Side-chain swaps in an antibody Fv against ubiquitin

Target, annotated as ubiquitin: MYITVTVDMNRYSGKRFDLRLSDQYTAKKVIDLVWGIEKLEVPRRDGSWIRVQNKETHVYGSQILAERGVTNGDRLEIL

Starting Fv, with heavy (HC) and light (LC) chains each numbered sequentially: VH: QVQLVQSGAEVKKPGASVKVSCRASGYTLTNALVSWVRQAPGQGLEWMGWINTKDGKTDYSQKLQGRVTMTTDTSTNTVYMELRTLQSDDTAVYYCARQEIRRYGDVIVYGDDVWGQGTTVTVSS VL: DVVMTQSPLSLPVTLGQPASISCRSSQSLVNSDGISELNWFQQGPGQSPRRLIYKNAILDSGVPDRFSGSGSGTDFTLKISRVEAEDVGVYYCMQSVQSPYTFGGGTKVEIK

Structure prediction before any mutation:
Amino acid sequence: MYITVTVDMNRYSGKRFDLRLSDQYTAKKVIDLVWGIEKLEVPRRDGSWIRVQNKETHVYGSQILAERGVTNGDRLEIL
Amino acid sequence: QVQLVQSGAEVKKPGASVKVSCRASGYTLTNALVSWVRQAPGQGLEWMGWINTKDGKTDYSQKLQGRVTMTTDTSTNTVYMELRTLQSDDTAVYYCARQEIRRYGDVIVYGDDVWGQGTTVTVSS
Amino acid sequence: DVVMTQSPLSLPVTLGQPASISCRSSQSLVNSDGISELNWFQQGPGQSPRRLIYKNAILDSGVPDRFSGSGSGTDFTLKISRVEAEDVGVYYCMQSVQSPYTFGGGTKVEIK
Repeated sequence: MYITVTVDMNRYSGKRFDLRLSDQYTAKKVIDLVWGIEKLEVPRRDGSWIRVQNKETHVYGSQILAERGVTNGDRLEIL
Repeated sequence: QVQLVQSGAEVKKPGASVKVSCRASGYTLTNALVSWVRQAPGQGLEWMGWINTKDGKTDYSQKLQGRVTMTTDTSTNTVYMELRTLQSDDTAVYYCARQEIRRYGDVIVYGDDVWGQGTTVTVSS
Repeated sequence: DVVMTQSPLSLPVTLGQPASISCRSSQSLVNSDGISELNWFQQGPGQSPRRLIYKNAILDSGVPDRFSGSGSGTDFTLKISRVEAEDVGVYYCMQSVQSPYTFGGGTKVEIK
């Protein structure tokens, strides 16, 4: 299933942008996509942590977005 | 900083045509969907159509089909909307609006929604 | 054409209080992803429209999070949790599920 989410890069570039992506992606996959899309040269932090801002939950590592309750319109902060 | 700058106000007689320009500054109009929306005095918003700046494809409101043409000029970073056979009820403010849409594999990246300042077209006898 | 019906037509509000605008569509706005293609716009006095929300729930950049969209299928709501002075203007819903894209008639929000 495809969802659209907002990605908040406030700990890195400070940018925000919206992605339509598969809800079957892992937290790690999402972070890798963001680094590729934004062509970031800074190192990623260990563990692939994402805070789901509007739900006060987290998704990390190989956890799948849908299985952690990430849905359309969620705001994801990459830690 | 992205801005859409539209051409100036126009006064036209019934039966004439008008061509409104919408030029992007601070950003190239590639990979964008540019929509045109109009607003008659004291009225709500009416969608006219869109043009995809990548391939030139258009979709026009059926109400305006046959009277409207949207084109792009990538060399000047400009989209045009031409409305022919003008009537008094075509009097309105005409807006262009742009959303960037980029593809990255099976992911779609959505950019900001940006609007031009509007162009007043008055059709009077 | 999909008919979009907004209520109320006029909404006098008190600063700092919540506000709510309803939008109904004559048919489902659900796209092939299972998401409603419902958009909300604000037009301040003498200004160009600005999109607040698309795909029912996604805030555009720079839109404060006191705005939220909810609903499904044919019934939708825009909420402002605490009205501020800059929130005055006319709000429009719009469907973008099928051509021609159609707007609601507008809801005028004003401070009483």

Every structure and binding effect described here is a computational prediction, not a measurement.

Q: What's HC N52D + LC I35E likely to do to binding, relative to the starting design as baseline?

A: Likely diminish it, so the baseline stays. HC 52, in CDR-H2, has no steady target contact with either side chain. LC I35, in CDR-L1, rests against target N72; glutamate keeps that contact and adds hydrogen bonds to target T4, including its backbone. These may not repay the cost of stripping water from a carboxylate, though either swap could be responsible.

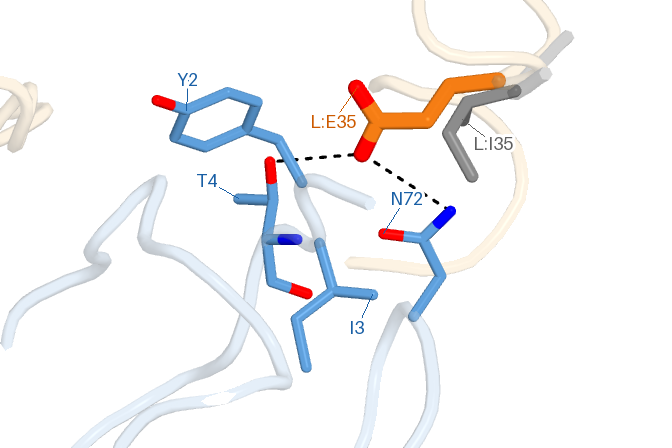
LC I35E beside target Y2, I3, T4 and N72, with the old side chain gray, the new one orange and the target's residues blue. The close-ups each come from a single predicted structure, whose polar contacts are dashed; some don't hold up in repeat predictions, and the text doesn't count them.

Q: Is HC N31D predicted to make this binder stickier to the target?

A: No, about equally sticky, and the swap is not kept. This CDR-H1 position makes no lasting contact as asparagine or aspartate, so the added charge presumably just faces water.

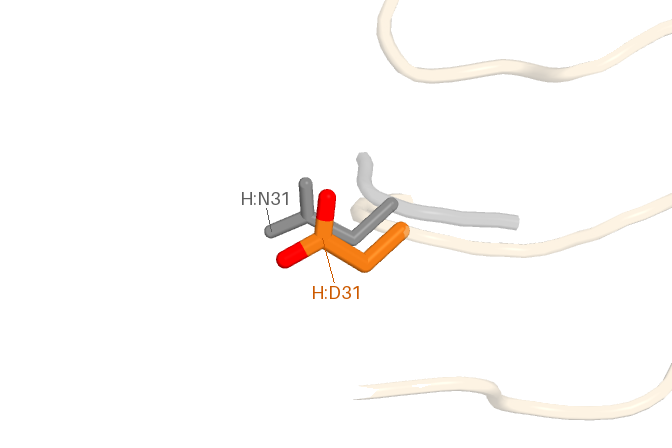
HC N31D, with no target residue close enough to draw.

Q: Is the HC Y104M + LC K55W variant expected to enhance binding?

A: No, predicted binding drops sharply, and both swaps are discarded. In the baseline, HC Y104 in CDR-H3 lies against target helix residues L33, G36 and I37. LC K55 in CDR-L2 leans on target T4 and makes a backbone hydrogen bond with target N72. The variant cannot be placed reliably on the target. Methionine may cover the helix less well than a flat ring, or tryptophan may crowd its neighbors.

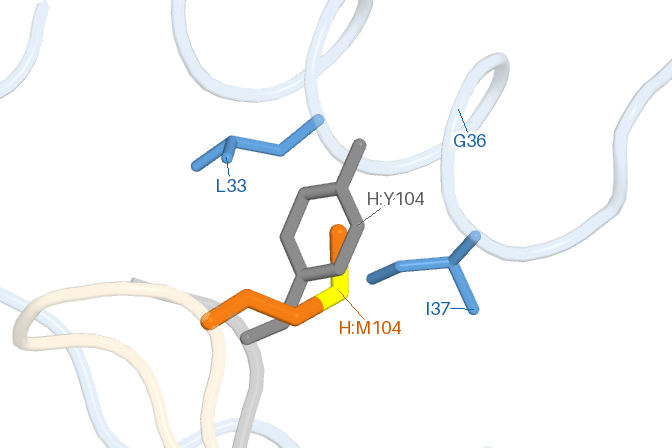
HC Y104M beside target L33, G36 and I37.

Q: Can the HC I108V + Y110K variant out-bind the baseline in the model?

A: No, it falls far short. Both CDR-H3 positions pair with a target strand through backbone hydrogen bonds, HC I108 with target R20 and HC Y110 with target D18. The isoleucine also presses on R20, and the tyrosine on target T4, D18 and R20. No trustworthy pose emerges for the variant. Lysine removes a broad ring and could bring positive charge near R20, a plausible cause, although valine also trims the packing.

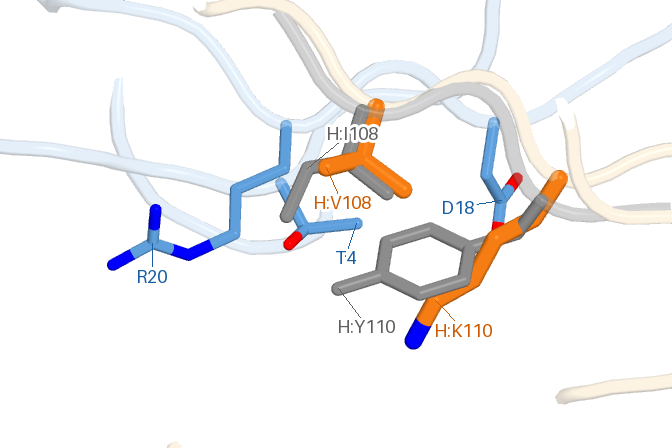
HC I108V + Y110K beside target T4, D18 and R20.

Q: Compared with the baseline, does the HC T28S + I101V version have improved predicted binding?

A: No, it is on a par, and the baseline stands. Each swap removes a methyl group, in CDR-H1 and CDR-H3 respectively, from a position with no steady target contact before or after. Belonging to a binding loop does not make a residue part of the interface.

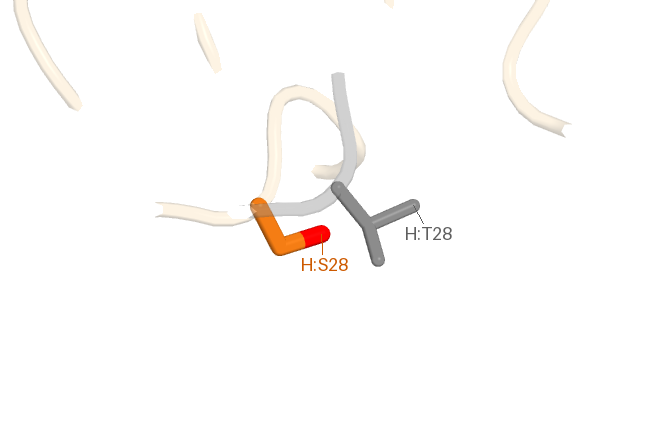
HC T28S, with no target residue near enough to show.

Q: What's LC N56L + L59I likely to do to binding?

A: Likely enhance it, and this variant becomes the baseline. Both positions are in CDR-L2. LC 56 has no steady contact either way, while LC 59 goes from grazing target R16 and D18 to grazing target T6, R16 and R75. Such faint contacts do not explain the gain. The loop may settle into a more suitable shape, but neither swap can be credited separately.

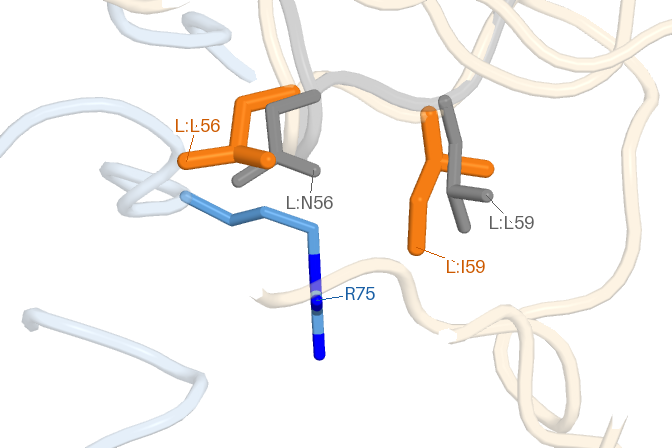
LC N56L + L59I with target R75.

Q: Is LC I35E on its own predicted to make the binder stickier?

A: No, much less sticky, so isoleucine stays. Glutamate hydrogen-bonds to target T4 but gives up the packing on target N72, while HC D106 picks up contact with target Y2. This isolates a swap previously paired with HC N52D, albeit on a newer baseline. Both results suggest that a nonpolar side chain suits this spot better than a charged one, even one that finds a hydrogen bond.

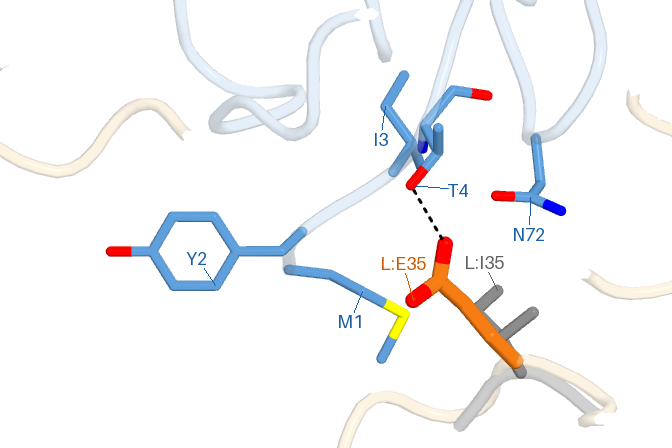
LC I35E beside target M1, Y2, I3, T4 and N72.

Q: Is the LC D33Q variant expected to enhance binding?

A: No, it greatly reduces predicted binding and is set aside. LC D33, in CDR-L1, forms a salt bridge with target R20, which neutral glutamine only brushes. LC K55 also loses its hold on target T4 and N72, and a new contact between HC V107 and target L21 does not compensate. The charge pair probably helps seat the light chain.

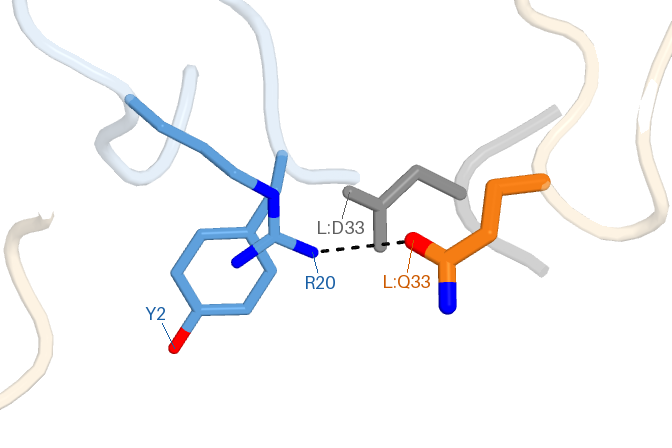
LC D33Q beside target Y2 and R20.

Q: Can the HC I108V + Y110F variant out-bind the baseline in the model?

A: No, it falls short and is not adopted. Both positions keep their backbone hydrogen bonds and their packing, HC 108 on target R20 and HC 110 on target T4, D18 and R20; HC D106 adds contact with target Y2. The contacts thus leave the loss unexplained, and either the missing methyl or the missing hydroxyl could matter. The decline is milder than with I108V + Y110K on the earlier baseline, suggesting that HC 110 prefers a ring to lysine.

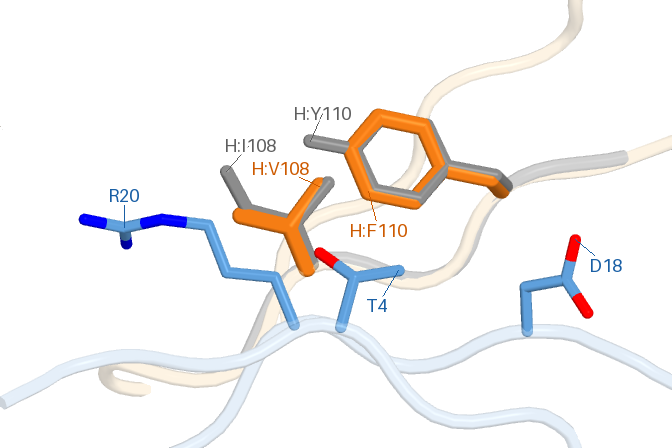
HC I108V + Y110F beside target T4, D18 and R20.

Q: Compared with the baseline, does the LC D33W version have improved predicted binding?

A: No, it has declined steeply, and aspartate stays. The salt bridge to target R20 gives way to a glancing touch. As with glutamine, HC V107 reaches target L21 and LC K55 loses its backbone hydrogen bond with target N72. Two very different neutral residues faring alike points to the lost negative charge.

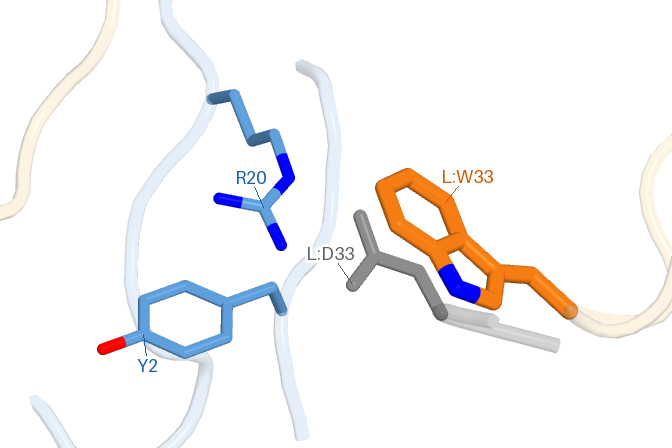
LC D33W beside target Y2 and R20.

Q: What's LC D33L + I58H likely to do to binding?

A: Likely diminish it greatly, so neither swap is kept. Leucine cannot form the salt bridge with target R20, and histidine puts a polar ring where LC I58, in CDR-L2, sits against target T4 and D18. The variant's pose is too uncertain to read contacts from. Losing the aspartate could account for the drop by itself, so this says little about histidine.

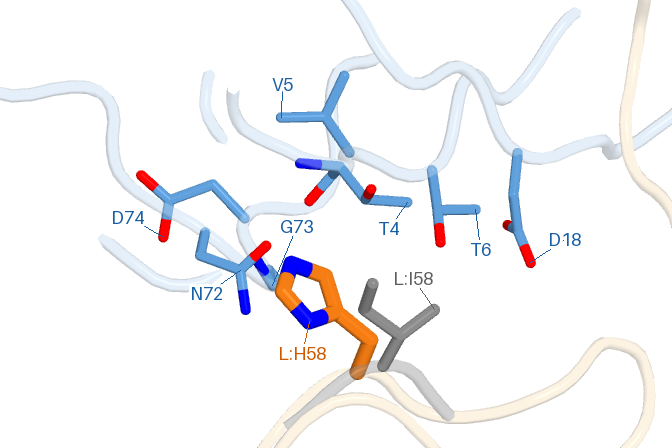
LC I58H, laid onto the baseline's pose, beside target T4, V5, T6, D18, N72, G73 and D74.

Q: Is HC V109H + LC I35L predicted to make this binder stickier?

A: No, far less sticky, and the baseline holds. HC V109, in CDR-H3, nestles against target L19 and I37; histidine keeps these contacts and reaches target F17. Leucine at LC 35 still meets target N72. Elsewhere, HC D106 gains contact with target Y2 and LC D65 a salt bridge with target R16, but HC Y104 leaves target G36, and HC Y110 and LC K55 stop packing on target T4. A larger, polar ring in a hydrophobic patch may shift the whole fit, though the leucine could contribute.

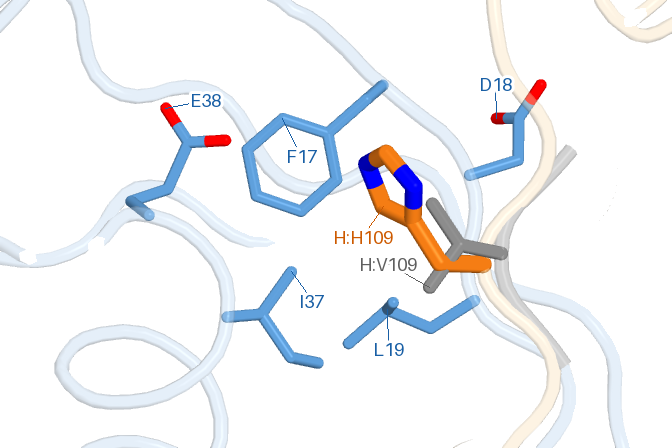
HC V109H beside target F17, D18, L19, I37 and E38.

Q: Is the HC Y110G + LC D33N variant expected to enhance binding?

A: No, predicted binding is much weaker, and the variant is dropped. Glycine removes the ring that covers target T4, D18 and R20, and may loosen the backbone paired with D18. Asparagine keeps roughly the shape of aspartate but lacks the charge that attracts R20. With no dependable pose and both swaps made together, their shares cannot be separated.

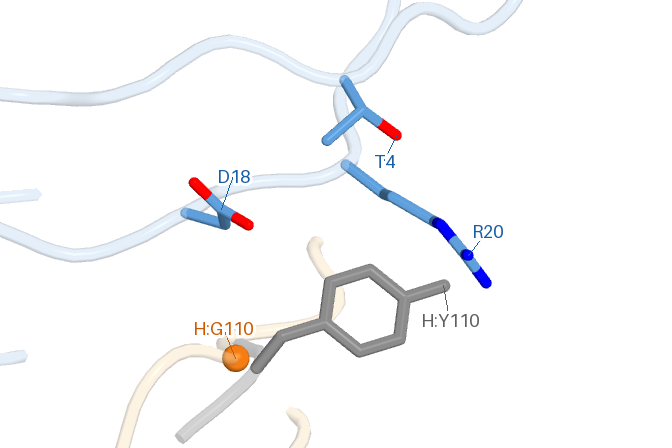
HC Y110G beside target T4, D18 and R20.

Q: Can the LC I58V variant out-bind the baseline in the model?

A: Yes, it can, and it becomes the baseline. Isoleucine touches target T4 and D18, whereas valine, one methyl shorter, touches only T4. The gain therefore comes with less contact at this position. Perhaps valine eases crowding beside the charged D18, which also meets LC Y54 and HC Y110, while preserving the nonpolar fit on T4.

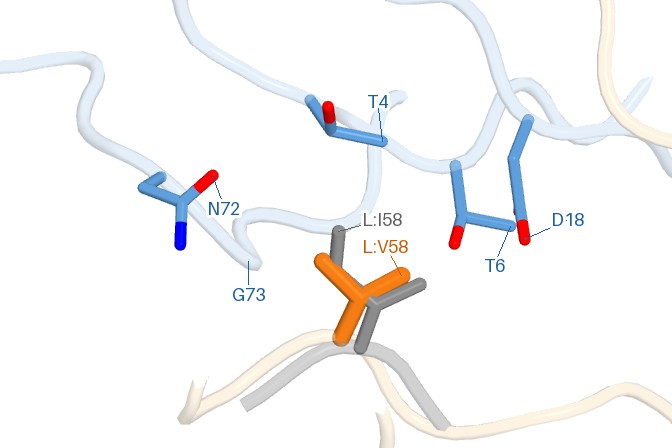
LC I58V beside target T4, T6, D18, N72 and G73.

Q: Compared with the baseline, does the HC I108F + LC D33Q version have improved predicted binding?

A: No, it has declined heavily, and neither swap is kept. Phenylalanine retains the packing and backbone hydrogen bond with target R20, and HC Y110 regains contact with that arginine. LC 33 trades its salt bridge with R20 and its packing on target Y2 for a hydrogen bond to R20, while HC D106 loses its hydrogen bond to target Y25. D33Q was already costly alone, so phenylalanine cannot be judged; a neutral hydrogen bond appears a poor substitute for the charge pair.

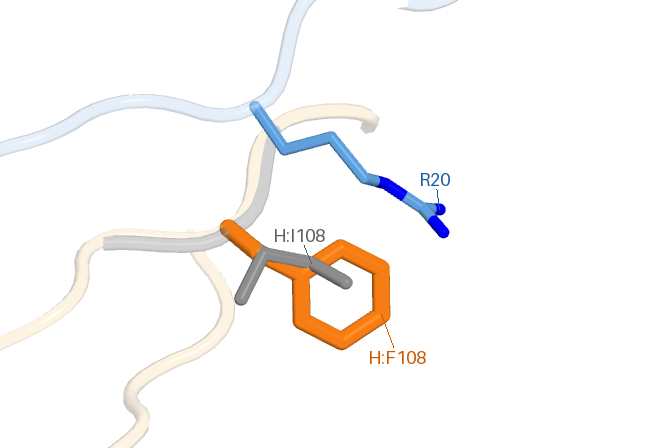
HC I108F beside target R20.

The best design overall carries LC N56L + I58V + L59I, all in CDR-L2. It has a confidently modelled interface and is predicted to bind far better than the start.

Final sequence: VH: QVQLVQSGAEVKKPGASVKVSCRASGYTLTNALVSWVRQAPGQGLEWMGWINTKDGKTDYSQKLQGRVTMTTDTSTNTVYMELRTLQSDDTAVYYCARQEIRRYGDVIVYGDDVWGQGTTVTVSS VL: DVVMTQSPLSLPVTLGQPASISCRSSQSLVNSDGISELNWFQQGPGQSPRRLIYKLAVIDSGVPDRFSGSGSGTDFTLKISRVEAEDVGVYYCMQSVQSPYTFGGGTKVEIK

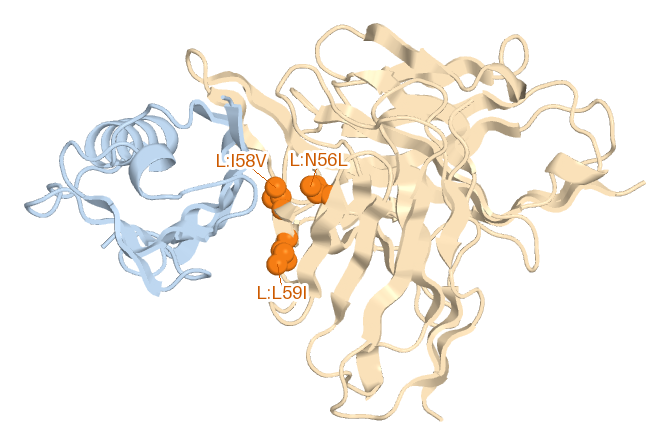
The final complex, with the target pale blue, the binder pale orange and the side chains that differ from the start as orange spheres.

For this target, the predictions favor a CDR-H3 that pairs its backbone with the strand at target D18 and R20, using isoleucine at HC 108 and tyrosine at HC 110. They favor nonpolar cover for target L19, L33, G36 and I37, supplied by the ring of HC Y104 and the compact HC V107 and V109. The evidence on HC 104, 108, 109 and 110 comes from paired swaps, and HC V107 is untested.

On the light chain, the clearest preference is aspartate at LC 33, opposite target R20. The predictions also favor isoleucine at LC 35 against target N72, a small valine at LC 58 against target T4, and LC L56 and I59 as a pair. Further polar links in the final model, none tested alone, join LC K55 to target T4 and N72, LC Y54 to target D18, LC D65 to target R75, and HC D106 to target Y25.

The predictions argue against neutralizing LC 33 or placing glutamate at LC 35 and, less firmly, against removing the rings at HC 104 and 110 or putting a bulky polar residue at HC 109. Extra contacts alone are no sign of stronger predicted binding.